The target is the uncharacterized protein SCO3923 of Streptomyces coelicolor, in the sequence used here: MKAFRLDELEAERAANDGAYLQFLRERNMSVGLYALDAGTTDSQKPHAQDEVYFVVSGRAAITVGMETTQVARGSVVYVPAGVAHKFHHISEDLRVLVVFSPPES

The starting design is a 71-residue minibinder: GNFNFNFSPRAQEIYDYLKEQLEEGKSMNEVLWIMLDIMGEAEEEGADEEQIEKDFELLLEAMKEIEKELQ

Predicted starting complex, target first:
């Protein structure tokens, strides 16, 4: 069993001064914590993986393909492999749990 | 297409560039990545957020209309 606490992961991410912390990597998935502070830009590049976002905290918009929705704590968003996407208009510090399948490269 | 969008000067320049990329053979998905990157750069530069949001919404609508015409 591998078990994690988000407050500990956030502290580790912040201590490494990185926007993204991968904390789980298995044969068929990887999982990370993504941080986008209010007023910052999401500079993500195209991903070959399917992605699920779970919004831990914060407020923003996300565009996936040609569809835009508002997100906040508890939002779940599926992004198909290769599809254009970006968080934007980040109005409160965003913390997002990201599941990739297959694992990140 | 034939739709009239009330673009800002910035949105008009972006629209013209995105259309050129489509004409050069990029897919709609590739062009959407380019559009999102450009709008993110404008946010990072501290441009008016309300105007950026309006520009982005109009550009998305324009890309939707172009995609409909390609079907």
């Amino acid at each position: 069993m591998k078990a994690f606490r988000l407050d500990e992961l956030e502290a580790e991410r912040a201590a490494n001064d990185g926007a993204y912390l991968q904390f789980l990597r298995e044969r068929n998935m990887s999982v990370g914590l993504y941080a986008l502070d209010a007023g910052t830009t999401d500079s993500q590049k195209p991903h070959a993986q399917d992605e699920v976002y779970f919004v831990v905290s914060g407020r923003a918009a996300i565009t996936v393909g040609m569809e835009t929705t508002q997100v906040a704590r508890g939002s779940v968003v599926y992004v198909p492999a290769g599809v254009a996407h970006k968080f934007h208009h980040i109005s409160e510090d965003l913390r997002v749990l990201v599941v990739f399948s297959p694992p990140e490269s | 297409g034939n739709f009239n969008f009330n673009f800002s000067p910035r949105a008009q320049e972006i629209y013209d560039y995105l259309k050129e990329q489509l004409e050069e053979g990029k897919s709609m998905n590739e062009v959407l990545w380019i559009m999102l990157d450009i709008m993110g750069e404008a946010e990072e530069e501290g441009a008016d957020e309300e105007q950026i949001e309006k520009d982005f919404e109009l550009l998305l609508e324009a890309m939707k209309e172009i995609e409909k015409e390609l079907q």

The site spans strands and loops of the target and meets the binder's second and third helices. From helix 2, Asn29 hydrogen-bonds to the target's backbone, Trp33 and Leu36 lie against target Ala84 and His85, and Asp37 forms a salt bridge with target Lys86. Helix 3 runs past the target's His89, Thr63 and Met66. Every structure and change in binding described here is computed by a model, not measured.

The first design puts threonine in place of Trp33 and glutamine in place of Gly40, and is predicted to destabilize the complex greatly. No reliable pose remains. Threonine cannot span the surface the indole covers, including target Lys45, Pro46 and His85, while glutamine may crowd the spot where the Gly40 backbone bonds to target Thr41. Either edit could be responsible, and the starting design remains the current lead.

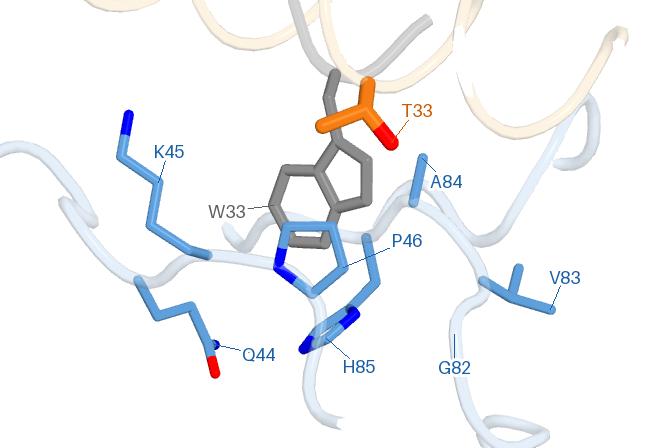
Threonine (orange) in place of binder Trp33 (gray), with target residues including Lys45, Pro46 and His85 in blue. These views use one predicted model apiece and draw its polar contacts as dashes; only those that persist from model to model count as bonds in the text.

With asparagine in place of Phe56, on helix 3, the modelled interface deteriorates. The phenyl ring rests on target Thr63, whereas the smaller amide finds no lasting partner, and binder Leu36 loses Thr63 too. New contacts from binder Trp33, Glu53 and Leu60 apparently cannot make up for the ring. The edit is dropped.

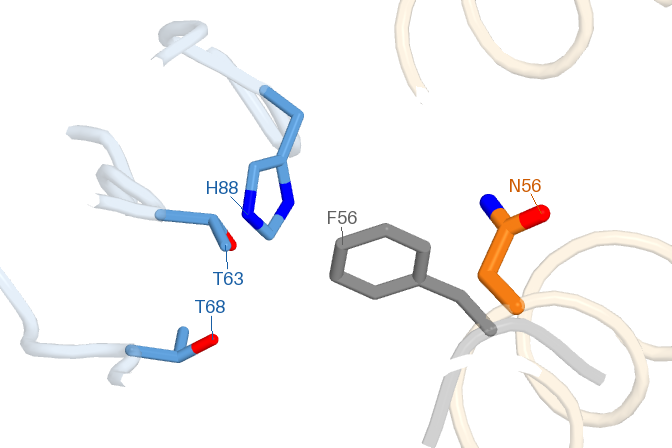
Asparagine in place of binder Phe56, near target Thr63, Thr68 and His88.

Leucine in place of Asn29, together with tryptophan in place of Leu32, is predicted to destabilize the complex severely. The binder can no longer be placed with confidence. Leucine's side chain cannot reproduce the hydrogen bonds to the backbone of target Gly82 and Ala84, and tryptophan may be too bulky where Leu32 meets target Gly65 and Met66. Neither edit is kept.

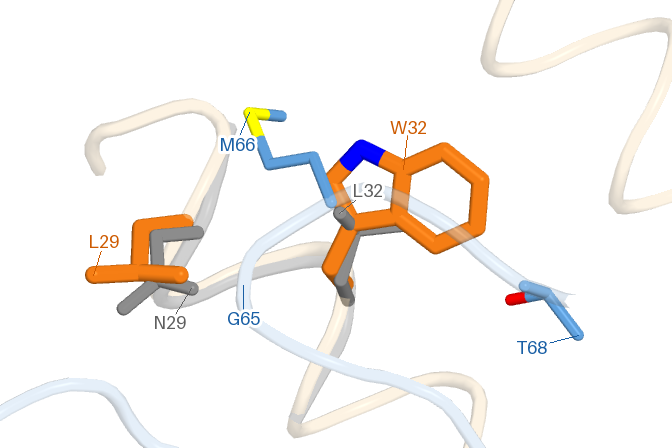
Leucine and tryptophan in place of binder Asn29 and Leu32, with the old binder overlaid on the new pose near target Gly65, Met66 and Thr68.

The next design has leucine in place of Lys19 and lysine in place of Glu67, and the modelled interface is essentially unchanged. Position 19, on helix 1, has no persistent target contact with either residue. Position 67 leans on target Met66 whichever charge it carries, suggesting that its methylene groups do the work. Contacts shift around target His89 and Thr41, but the current lead stands.

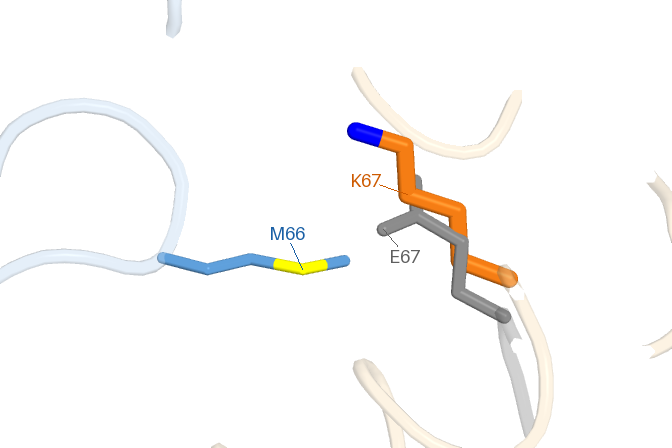
Lysine in place of binder Glu67, beside target Met66.

Given methionine in place of Asn29 and glutamine in place of Glu43, the modelled interface deteriorates sharply. Both original residues hydrogen-bond to the target's backbone, Glu43 at His89, and the new design has no dependable pose. The loss of the amide at 29 is again a plausible cause, though again a second edit clouds the reading. Both are discarded.

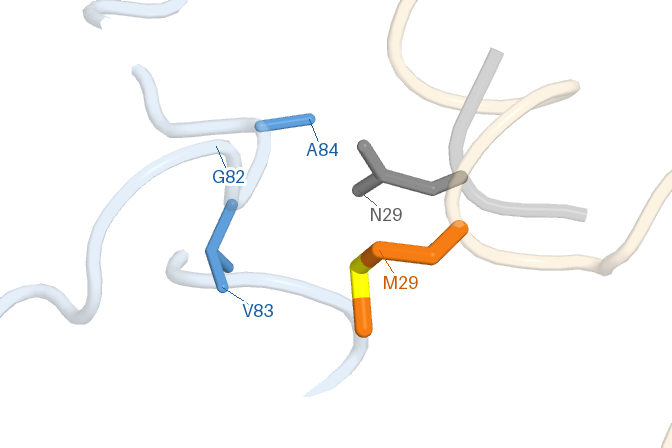
Methionine in place of binder Asn29, with target Gly82, Val83 and Ala84.

Methionine in place of Glu53, on helix 3, is predicted to stabilize the complex. Glutamate touches only target His89, but methionine lies against His88 as well, and binder Glu49 gains a hydrogen bond to His89. A flexible, uncharged thioether probably suits the faces of these imidazole rings better than a carboxylate, which is costly to strip of water. This design becomes the current lead.

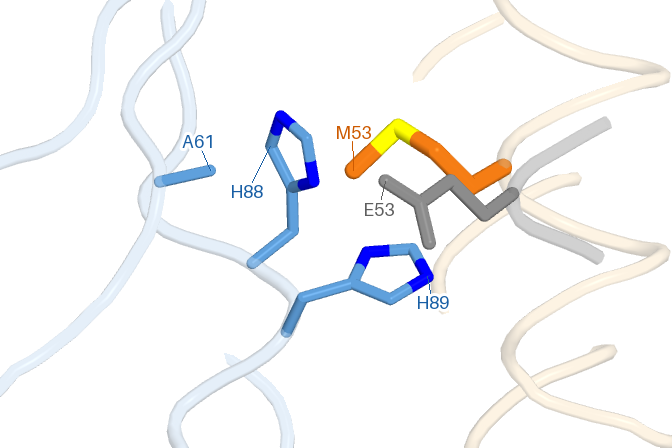
Methionine in place of binder Glu53, near target Ala61, His88 and His89.

When the current lead receives asparagine in place of both Trp33 and Met39, the modelled interface deteriorates. Of the indole's broad footprint on the target, Asn33 keeps only Pro46 and Ala84. Asn39 merely grazes target His88 and His89, where methionine sat against His88. Both short, polar residues appear to give up useful packing, and neither is retained.

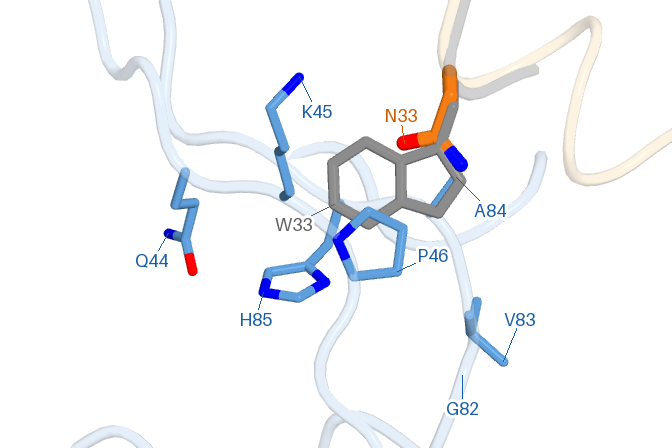
Asparagine in place of binder Trp33, with target residues including Pro46, Ala84 and His85.

Serine in place of Glu43, paired with asparagine in place of Phe56, brings a large predicted destabilization. Serine loses the hydrogen bonds to target His89, and Asn56 only brushes that residue, where the ring covered target Thr63 and His88. Binder Glu49 and Met53 also lose contacts with the histidine pair, suggesting that this whole edge loosens. The current lead is unchanged.

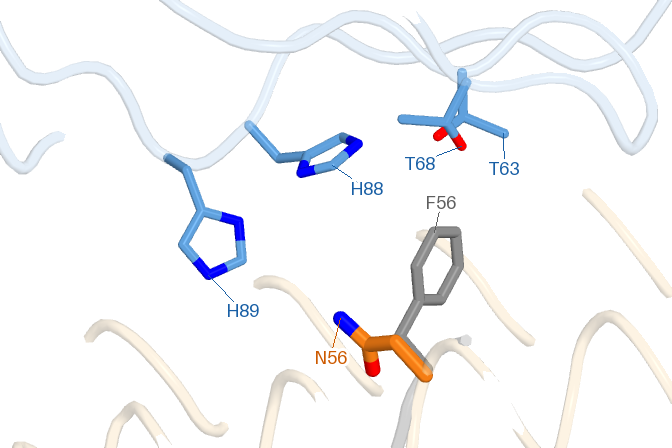
Asparagine in place of binder Phe56, near target Thr63, Thr68, His88 and His89.

Another design carries threonine in place of Leu36 and serine in place of Met53, and the modelled interface deteriorates greatly. There is no trustworthy pose to inspect. In the current lead, Leu36 bridges target Thr63 and the stretch from Ala84 to Lys86, while Met53 covers the target's histidine pair. Small hydroxyl-bearing residues would probably fill neither space, and both edits are set aside.

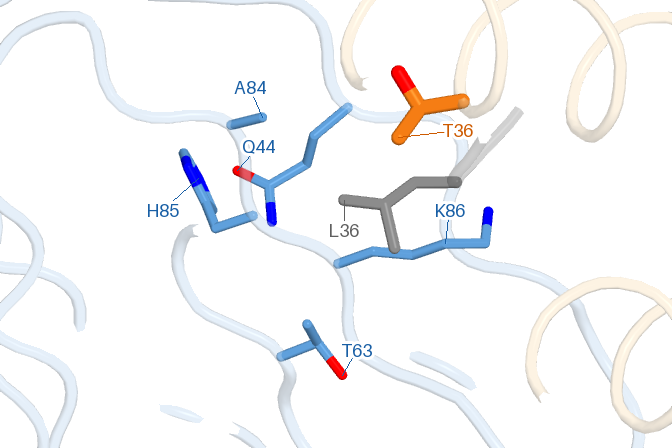
Threonine in place of binder Leu36, with target Gln44, Thr63, Ala84, His85 and Lys86.

Proline in place of Glu49 and histidine in place of Phe56 are together predicted to stabilize the complex substantially. Histidine keeps a flat ring against target Thr63 and His88 and adds a hydrogen bond to Thr63. Proline gives up glutamate's side-chain contacts with target His89 but preserves the backbone hydrogen bond, and it may stiffen the start of helix 3. Binder Met53 also gains a backbone bond to His89. The credit cannot be divided, and both edits enter the current lead.

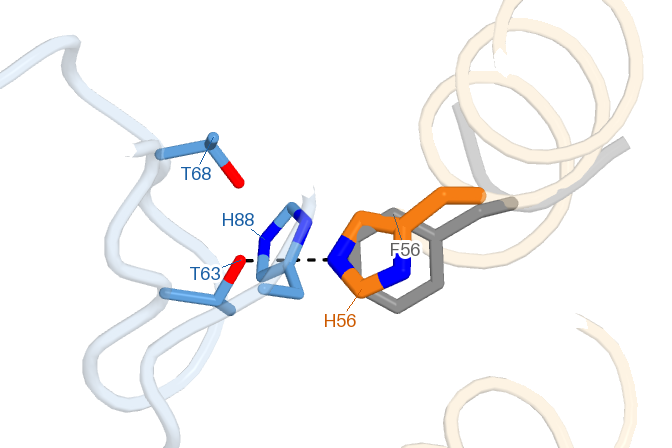
Histidine in place of binder Phe56, near target Thr63, Thr68 and His88.

With methionine in place of Arg10, on helix 1, and glycine in place of Ala47, in a loop, the modelled interface improves slightly. Neither position holds a contact with the target before or after, and binder His56 loses its packing against target Thr63 while keeping the hydrogen bond. The contacts do not explain the gain, but both edits are carried forward.

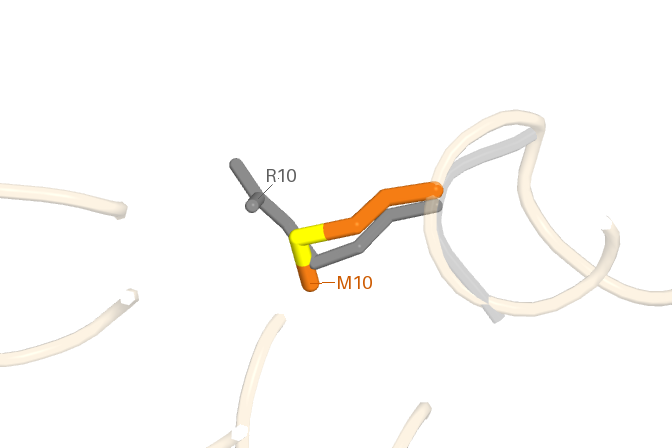
Methionine in place of binder Arg10, with no target residue near enough to draw.

Alanine in place of Lys64, on helix 3, is predicted to destabilize the complex. Lysine lies along target Met66, which alanine scarcely reaches. The long hydrocarbon stem of lysine seems to serve as a nonpolar contact, one that a new touch between binder Leu60 and target Thr63 does not replace. Lys64 stays.

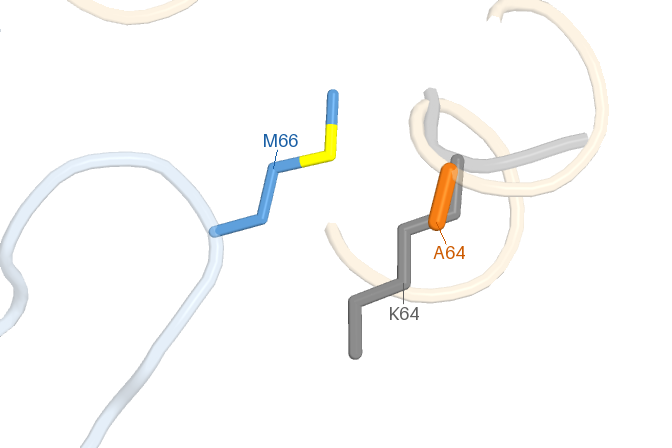
Alanine in place of binder Lys64, beside target Met66.

Valine in place of Ile52, with tyrosine in place of Glu67, leaves the predicted stability about level. Each new residue keeps its predecessor's target partner, His89 and Met66 respectively. Binder His56 trades its hydrogen bond to target Thr63 for packing, while binder Lys64 gains a bond to the Met66 backbone, so the changes may offset one another. The edits are not adopted.

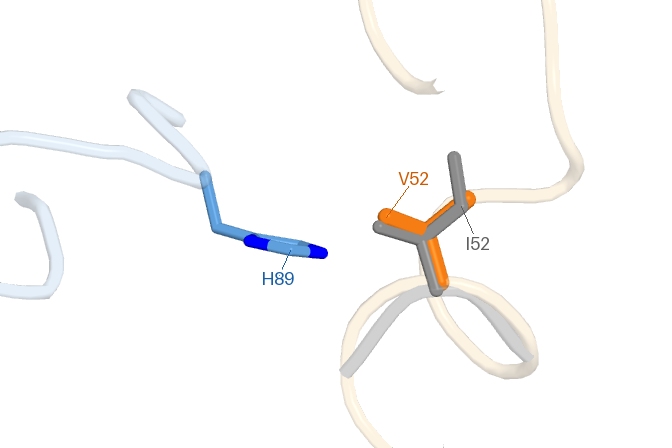
Valine in place of binder Ile52, beside target His89.

In a design with leucine in place of Asn29 and threonine in place of Met53, the modelled interface deteriorates drastically. No credible pose emerges. The likely losses are the amide's bonds to target Gly82 and Ala84 and methionine's reach across target His88 and His89, in unknown proportion. The current lead holds.

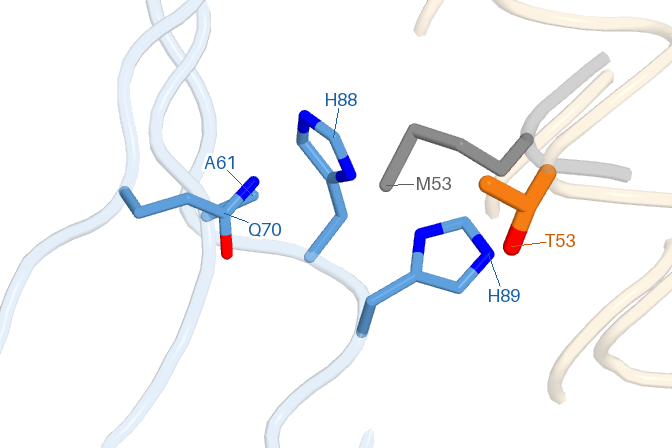
Threonine in place of binder Met53, with target Ala61, Gln70, His88 and His89.

The best design overall carries Met10, Gly47, Pro49, Met53 and His56. Its interface is confidently modelled, and it is predicted to form a far more stable complex than the starting design. Its sequence is: GNFNFNFSPMAQEIYDYLKEQLEEGKSMNEVLWIMLDIMGEAEEEGGDPEQIMKDHELLLEAMKEIEKELQ

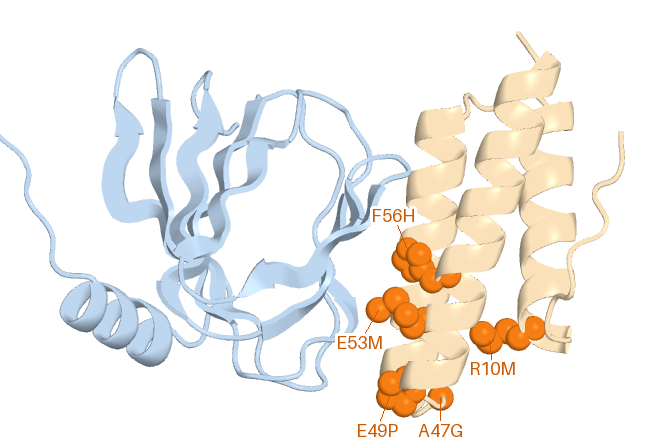
The final complex, with the target pale blue, the binder pale orange and side chains that differ from the start as orange spheres.

The predictions favor a binder whose helix 2 offers a hydrogen-bonding amide at 29 for the target's Gly82 and Ala84 backbone, a large aromatic at 33 for target Pro46 and His85, and a leucine-sized hydrophobe at 36. Binder Glu43 bonds to target His89. The evidence for all four comes from paired edits, and the salt bridge from binder Asp37 persists untested.

On helix 3, the predictions favor methionine at 53 against target His88 and His89, a ring at 56 beside target Thr63, and a long side chain at 64 along target Met66. At 56, histidine accompanied by Pro49 fares best, while positions 52 and 67 appear more tolerant. The changes to avoid, by these predictions, are nonpolar replacements for Asn29 and the exchange of large packing residues for short or small polar ones.